# Tuning a nanobody against an immunity 8 family protein

The target is an immunity 8 family protein from Betaproteobacteria. Its binding site combines an N-terminal strand, the loop and helix that follow, a second loop and part of a later helix.

Target sequence: MRAQLKEMYSLQIPEMLKDFRPEASRNFGISIRLMIGPEGADQSESFDILVCTPTWIQDRLREEGCIWGRHMLITQEYDYKLILQSLSAYISSCTGKDWDEVANKVARIAAWEFEDYRPLN

Starting nanobody: EVQLQASGGGLVQAGGSLRLSCAASGRVSSIHTMAWFRQAPGKEREFVTAISLEVGFTSYTDSVKGRFTISRDNAKNTVYLEMNSLKPEDTAVYYCATAGPGRSLRSLNPDNADYWGQGTQVTVSS

Computed backbone of the complex, before any changes:
Amino acid sequence: MRAQLKEMYSLQIPEMLKDFRPEASRNFGISIRLMIGPEGADQSESFDILVCTPTWIQDRLREEGCIWGRHMLITQEYDYKLILQSLSAYISSCTGKDWDEVANKVARIAAWEFEDYRPLN
Amino acid sequence: EVQLQASGGGLVQAGGSLRLSCAASGRVSSIHTMAWFRQAPGKEREFVTAISLEVGFTSYTDSVKGRFTISRDNAKNTVYLEMNSLKPEDTAVYYCATAGPGRSLRSLNPDNADYWGQGTQVTVSS
């Protein structure tokens, strides 16, 4: 069984991500929802990843003091092709005997909708 | 606003082929999924196929798998439906539709589509 990316979008951005142009290409942070499921099936589950820049992170640290560094793709600037290529490459490398095994591998980079976050310590 | 113009329907003998087109205009940057539905006389409108425009994933209803192919031309904001090995049971009005993010391929149906085109008639004679 192999993971397949089926949809990619952001609830913060009404247009397609390929058409999105941030005001500052080197200072942005957007949450991207990835719909990922087994290759050869139509079913998918949601996995969320924060795509952001070092400048955006520095601005958050100035406001909040610290931030947890999970499920982030850090890029120097908004580069749609690089973002898509990087996500697709990792997702397609996620294989296993069943969906739970595959989804847990995807969950290493993106927040899985069924992952338990309550015991964050 | 989004406008959808479907075309390419016609009359064809069983075993024949047709190519449908659906051109989108207006606020097209917010379209995340384009789909084809069909409605035979006296039947409910049913899902045929869809394509995710961002990543190109496609889904087909079982009765058309291997015979129909959906494709996209993002530069023209157009999707195509290549229909091969047509059967009399494929006779229907074919409608194109759009969906926003998160509604496309998992559970797309007539109740959750955003915009609809006018239909184009496909008639397959035996």
């Amino acid at each position: 069984m192999r993971a397949q990316l089926k949809e990619m979008y952001s609830l913060q951005i009404p247009e397609m991500l390929k058409d999105f142009r941030p005001e500052a290409s080197r200072n942005f942070g957007i949450s991207i929802r990835l719909m990922i499921g087994p290759e050869g099936a139509d079913q998918s589950e949601s996995f969320d990843i924060l795509v952001c820049t070092p400048t955006w992170i520095q601005d958050r640290l100035r406001e909040e003091g610290c931030i947890w560094g999970r499920h982030m793709l850090i890029t120097q600037e908004y580069d749609y092709k690089l973002i898509l290529q990087s996500l697709s490459a990792y997702i397609s490398s996620c294989t296993g005997k069943d969906w739970d095994e595959v989804a847990n591998k995807v969950a290493r980079i993106a927040a899985w909708e069924f992952e338990d976050y309550r015991p964050l310590n | 606003e989004v406008q959808l113009q479907a075309s390419g329907g016609g009359l064809v003998q069983a075993g024949g082929s047709l190519r449908l087109s659906c051109a989108a205009s207006g606020r097209v940057s917010s379209i995340h999924t384009m789909a084809w539905f069909r409605q035979a006389p006296g039947k409910e409108r049913e899902f045929v196929t869809a394509i995710s425009l961002e990543v190109g994933f496609t889904s087909y209803t079982d009765s058309v798998k291997g015979r129909f192919t959906i494709s996209r031309d993002n530069a023209k904001n157009t999707v195509y439906l290549e229909m091969n090995s047509l059967k009399p049971e494929d006779t229907a009005v074919y409608y194109c539709a759009t969906a926003g993010p998160g509604r496309s391929l998992r559970s797309l149906n007539p109740d959750n589509a955003d915009y609809w085109g006018q239909g184009t008639q496909v008639t397959v004679s035996s």

Numbering runs sequentially along each chain, without an antibody scheme. All structures and binding changes here are computed predictions, not measurements.

## 1. Ser29 to His, Ser52 to Met

Per the model, this pair probably lowers affinity sharply. Both binder serines hydrogen bond to target backbone: Ser29 in CDR1 through its own backbone to Met16, and Ser52 in CDR2 to Lys6. The variant cannot be placed reliably, so neither substitution can be singled out.

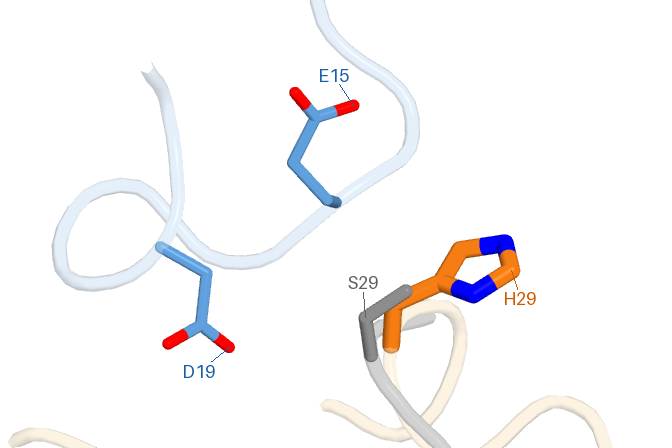
Ser29 to His, overlaid on the earlier pose near Glu15 and Asp19, with the old side chain gray, the new one orange and target residues blue. The close-ups each come from a single predicted structure, whose polar contacts are dashed; a bond that most other predictions lack is treated as absent in the text.

## 2. Glu54 to Phe

This variant may well bind far less tightly than the working design, the model predicts. Glu54 in CDR2 lies against target Met8, Met16, Leu17 and Tyr80, hydrogen bonding to Tyr80 and the backbone of Leu17 and Lys18. A phenyl ring cannot make those bonds, which likely explains why no dependable complex emerges.

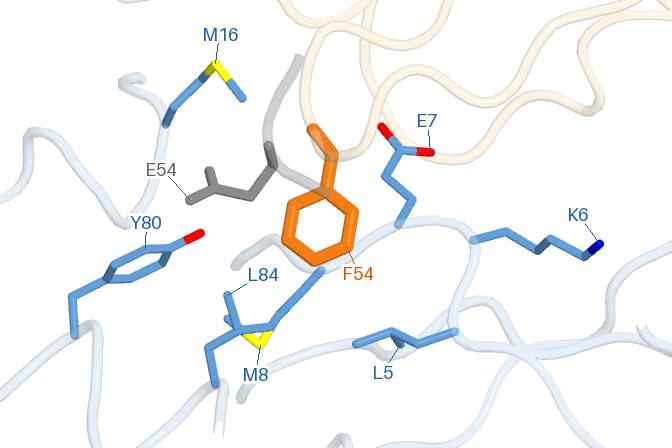
Glu54 to Phe among target residues including Met8, Met16 and Tyr80.

## 3. Thr33 to Arg, Ser104 to Leu

In predicted binding, this pair is neither a gain nor a loss. Both original residues only graze target Glu7. Arg33 in CDR1 forms a salt bridge with it, while Leu104 in CDR3 brushes target Asp42. The new charge pair brings no evident net benefit, and neither substitution is kept.

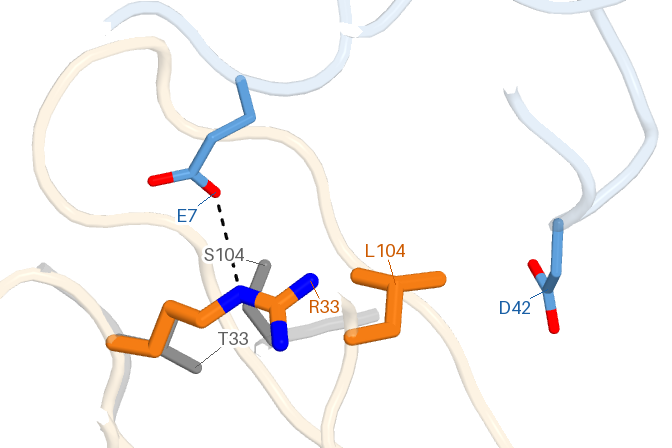
Thr33 to Arg and Ser104 to Leu, with target Glu7 and Asp42.

## 4. Ser29 to Pro, Leu105 to Met

The binder bearing these substitutions is predicted to underperform the working design. Position 29 loses its backbone hydrogen bond with target Met16, and position 105 in CDR3 loses a faint contact with target Glu7. Proline lacks an amide hydrogen and restricts the backbone, making it the likelier cause, though it is not tested alone.

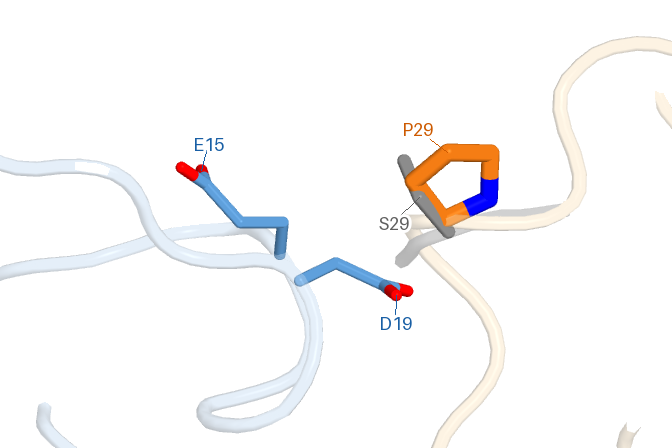
Ser29 to Pro beside target Glu15 and Asp19.

## 5. Ser52 to Ala, Leu53 to Ala

According to the model, these CDR2 substitutions probably weaken binding greatly. Ala52 gives up the hydrogen bond to target Lys6, and Ala53 hardly reaches target Met16, where leucine rested. Binder Glu54 also loses its contacts with target Met8 and Lys18, suggesting that trimming both neighbours loosens the loop.

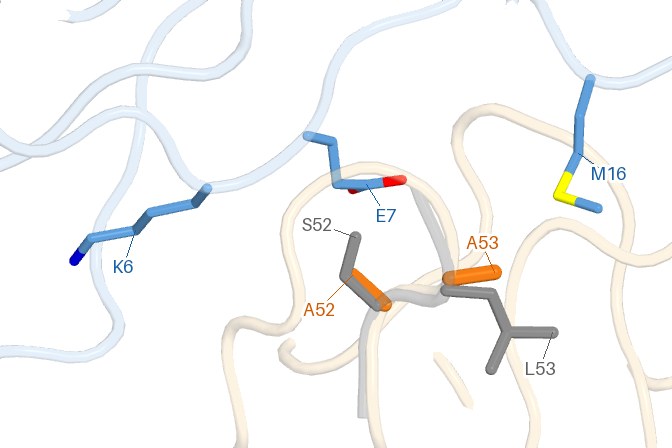
Ser52 and Leu53 to Ala, with target Lys6, Glu7 and Met16.

## 6. Pro101 to Arg

Taken alone, this variant is expected to bind about as tightly as the working design. Arg101 in CDR3 keeps proline's contact with target Tyr9, reaches Leu11 and Pro14, and hydrogen bonds to the backbone of Ser10, Leu11 and Ile13. The cost of ordering a flexible arginine may cancel those gains. Proline stays.

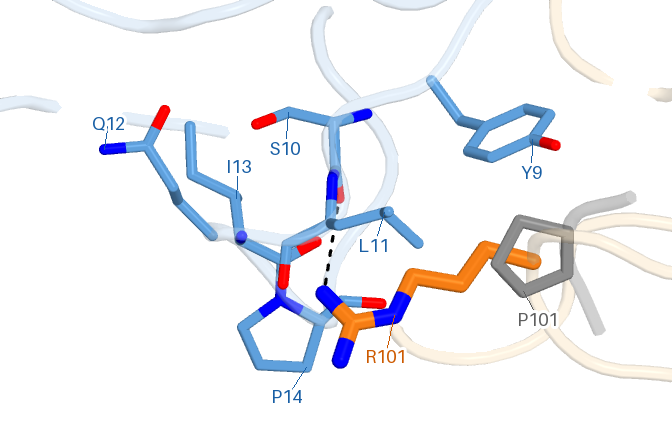
Pro101 to Arg along target Tyr9 through Pro14.

## 7. Arg106 to Leu

In modelled binding, this substitution is an improvement, and it enters the working design. Position 106 in CDR3 trades a hydrogen bond to the backbone of target Ser44 for packing against target Glu7, which binder Val55 now also contacts. A compact hydrophobic side chain may fit here more easily than a long, charged one.

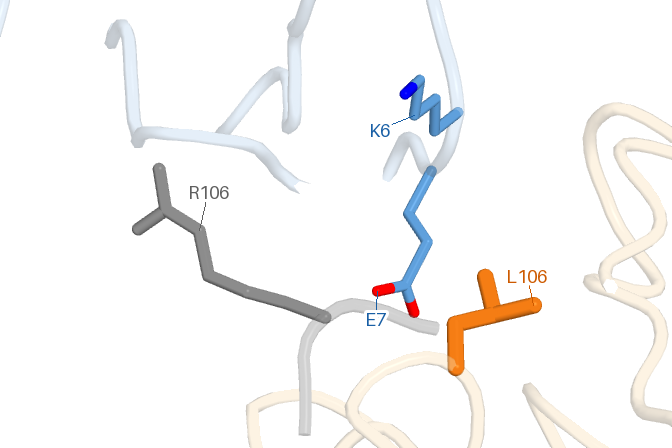
Arg106 to Leu near target Lys6 and Glu7, with the old binder overlaid on the new pose.

## 8. Glu54 to Arg, Phe57 to Tyr

The binder carrying this pair falls far behind the working design in the prediction, with no trustworthy placement. Phe57 in CDR2 normally lies against target Gln4 and Lys6, and tyrosine adds only a hydroxyl. Arg54 is the stronger suspect, since it reverses the charge and replaces glutamate's hydrogen bond acceptors with donors.

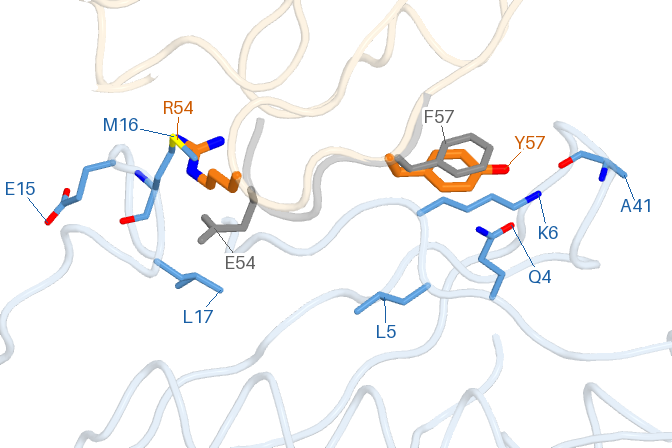
Glu54 to Arg and Phe57 to Tyr, overlaid on the earlier pose near target Gln4, Lys6, Met16 and Leu17.

## 9. Leu53 to Trp, Ser104 to Glu

Per the model, these substitutions probably cut affinity severely. In the working design, Leu53 rests on target Met16 and Ser104 now hydrogen bonds to target Glu7. Tryptophan may be too bulky, and glutamate may repel Glu7, but without a reliable complex both explanations remain guesses.

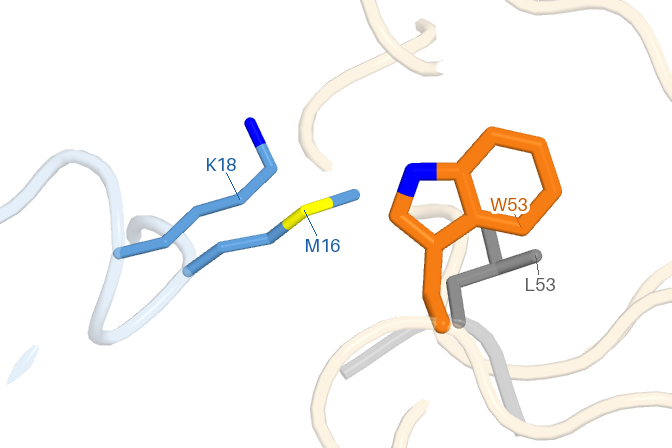
Leu53 to Trp beside target Met16 and Lys18.

## 10. Ser52 to Asn, Arg103 to Val

This variant is predicted to bind more tightly, and both substitutions carry forward. Asn52 swaps the hydrogen bond to target Lys6 for packing against Glu7. Val103 in CDR3 skims that same glutamate, whereas arginine had no stable contact.

The surroundings shift too. Binder Val55 and Leu106 leave target Glu7, and the backbone of binder Leu105 hydrogen bonds to it. Leu106 settles against target Asp42, and binder His32 meets target Glu15. The gain may come from this rearrangement, and neither substitution earns sole credit.

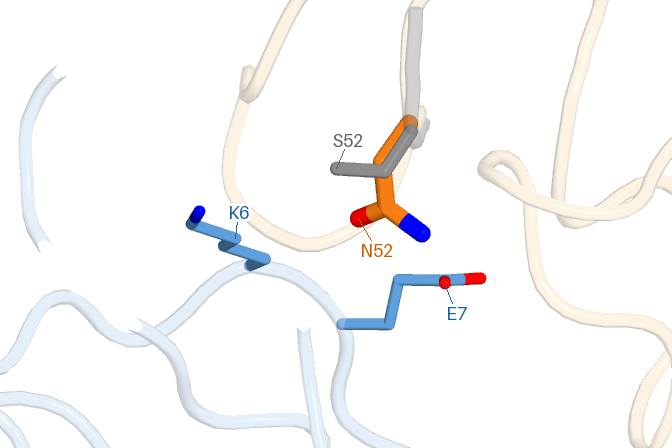
Ser52 to Asn beside target Lys6 and Glu7.

## 11. Val55 to Leu, Leu106 to Gly

For computed binding, this pair is a large step backward. Leu55 in CDR2 keeps valine's contacts with target Leu5 and Lys6 and adds Leu84, but Gly106 surrenders the packing against target Asp42 and Gln43. Binder His32, Asn52 and Leu53 also lose packing, so the disturbance appears to spread across the interface.

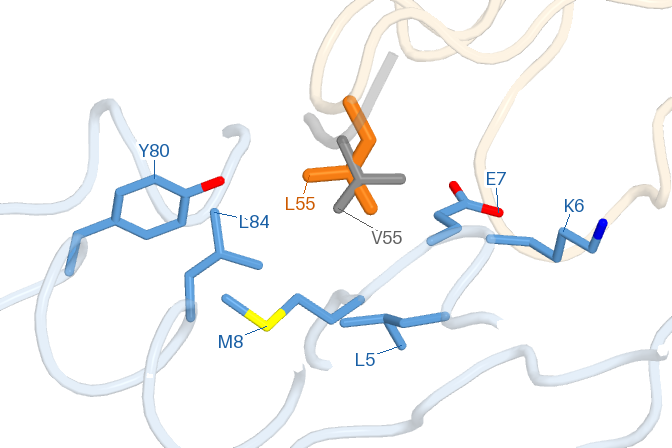
Val55 to Leu near target Leu5, Lys6, Tyr80 and Leu84.

## 12. Ser30 to Ile, Leu53 to Arg

The binder with these substitutions outperforms the working design in the model and replaces it. Ile30 in CDR1 sits against target Pro14 and Glu15, which serine scarcely reached, while Arg53 preserves the contact with target Met16.

Binder Arg27 gains a salt bridge to target Glu15, and binder Ser29 packs there too. Binder His32 trades its Glu15 contact for a hydrogen bond to the backbone of target Pro14. A better seated CDR1 is a plausible explanation, though Arg53 may contribute.

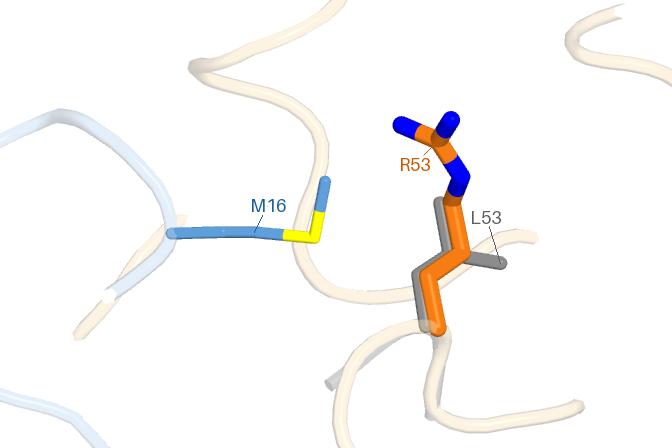
Leu53 to Arg beside target Met16.

## 13. Val55 to Leu, Ser107 to Asn

By the model's estimate, this pair probably leaves affinity unchanged, and it is not kept. Leu55 contacts target Leu5, Glu7 and Leu84 in place of Leu5 and Lys6, while position 107 in CDR3 has no lasting contact either way. Leucine seems tolerated, which points toward Gly106 as the problem in variant 11, although the backgrounds differ.

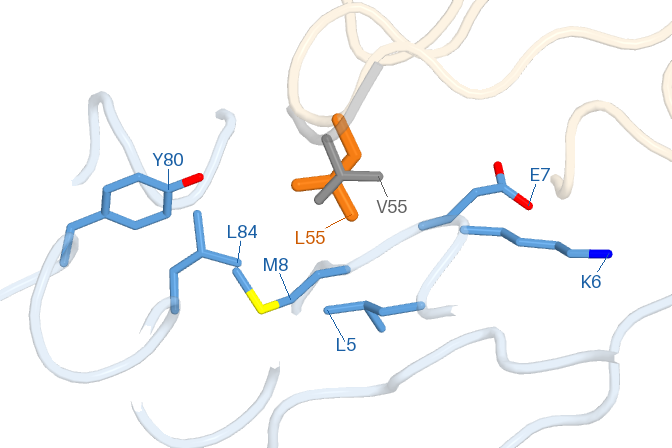
Val55 to Leu near target Leu5, Glu7, Tyr80 and Leu84.

## 14. Val28 to Thr, Leu106 to Phe

As modelled, this variant may well bind less tightly than the working design. Position 28 in CDR1 only brushes target Met16 either way. Phe106 retains target Asp42 and Gln43 and adds Lys6, but binder Ser59 and Ser104 lose their hydrogen bonds to target Asp42 and Glu7, respectively. Binder Asp62 also nears the like-charged Asp42. The larger ring may be displacing these polar partners.

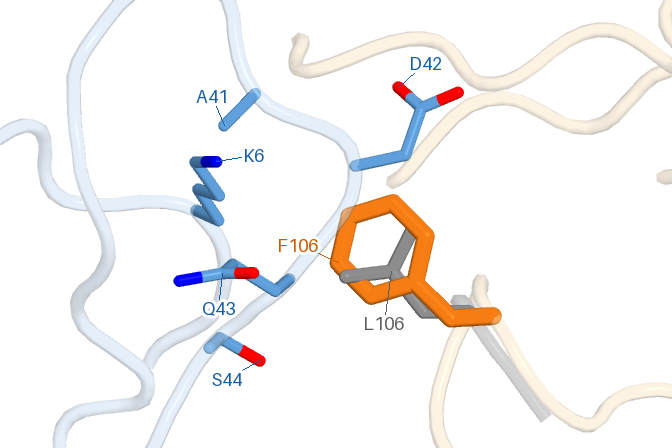
Leu106 to Phe with target Lys6 and Ala41 through Ser44.

## 15. Ser104 to Thr

In predicted binding, this substitution is a step backward. Thr104 packs against target Glu7 and Met35 but loses serine's hydrogen bond to Glu7. The extra methyl may turn the hydroxyl away, at a cost the added packing does not repay.

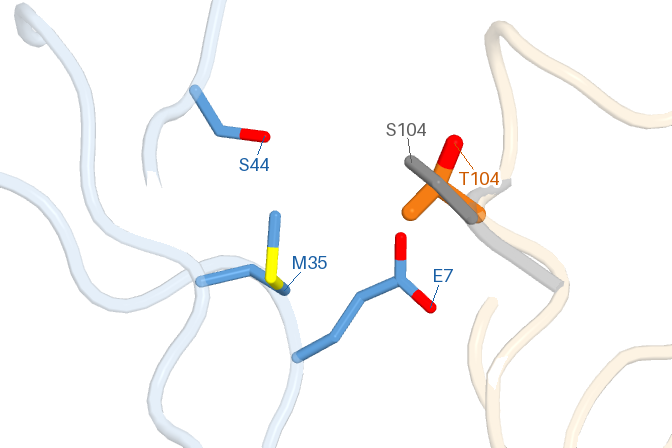
Ser104 to Thr with target Glu7, Met35 and Ser44.

## What this target wants

The best design is variant 12, predicted to bind far better than the start, with a confidently modelled interface. It carries Ser30 to Ile, Ser52 to Asn, Leu53 to Arg, Arg103 to Val and Arg106 to Leu.

Final nanobody: EVQLQASGGGLVQAGGSLRLSCAASGRVSIIHTMAWFRQAPGKEREFVTAINREVGFTSYTDSVKGRFTISRDNAKNTVYLEMNSLKPEDTAVYYCATAGPGVSLLSLNPDNADYWGQGTQVTVSS

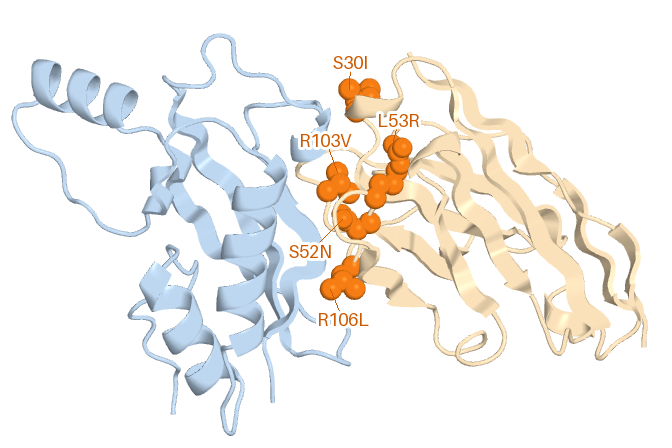
The final complex, with the target pale blue, the binder pale orange and substituted side chains as orange spheres.

In CDR2, the predictions favor glutamate at 54, hydrogen bonding to target Tyr80 and the backbone of Leu17 and Lys18. Around it, Asn52, Val55 and Phe57 cover the target strand, and leucine or arginine at 53 covers target Met16. In CDR1, they favor an intact backbone bond at 29, with Ile30 against target Pro14 and Glu15 and Arg27 pairing with that glutamate. In CDR3, they favor serine at 104 for target Glu7, and a medium hydrophobic side chain at 106 against target Asp42 and Gln43.

Single substitutions argue against Phe54 and Thr104. Paired ones cast less certain doubt on His or Pro at 29, Met or Ala at 52, Ala or Trp at 53, Arg at 54, Glu at 104, and Gly or Phe at 106. Extra contacts alone are a poor guide, since several variants add them with no predicted gain.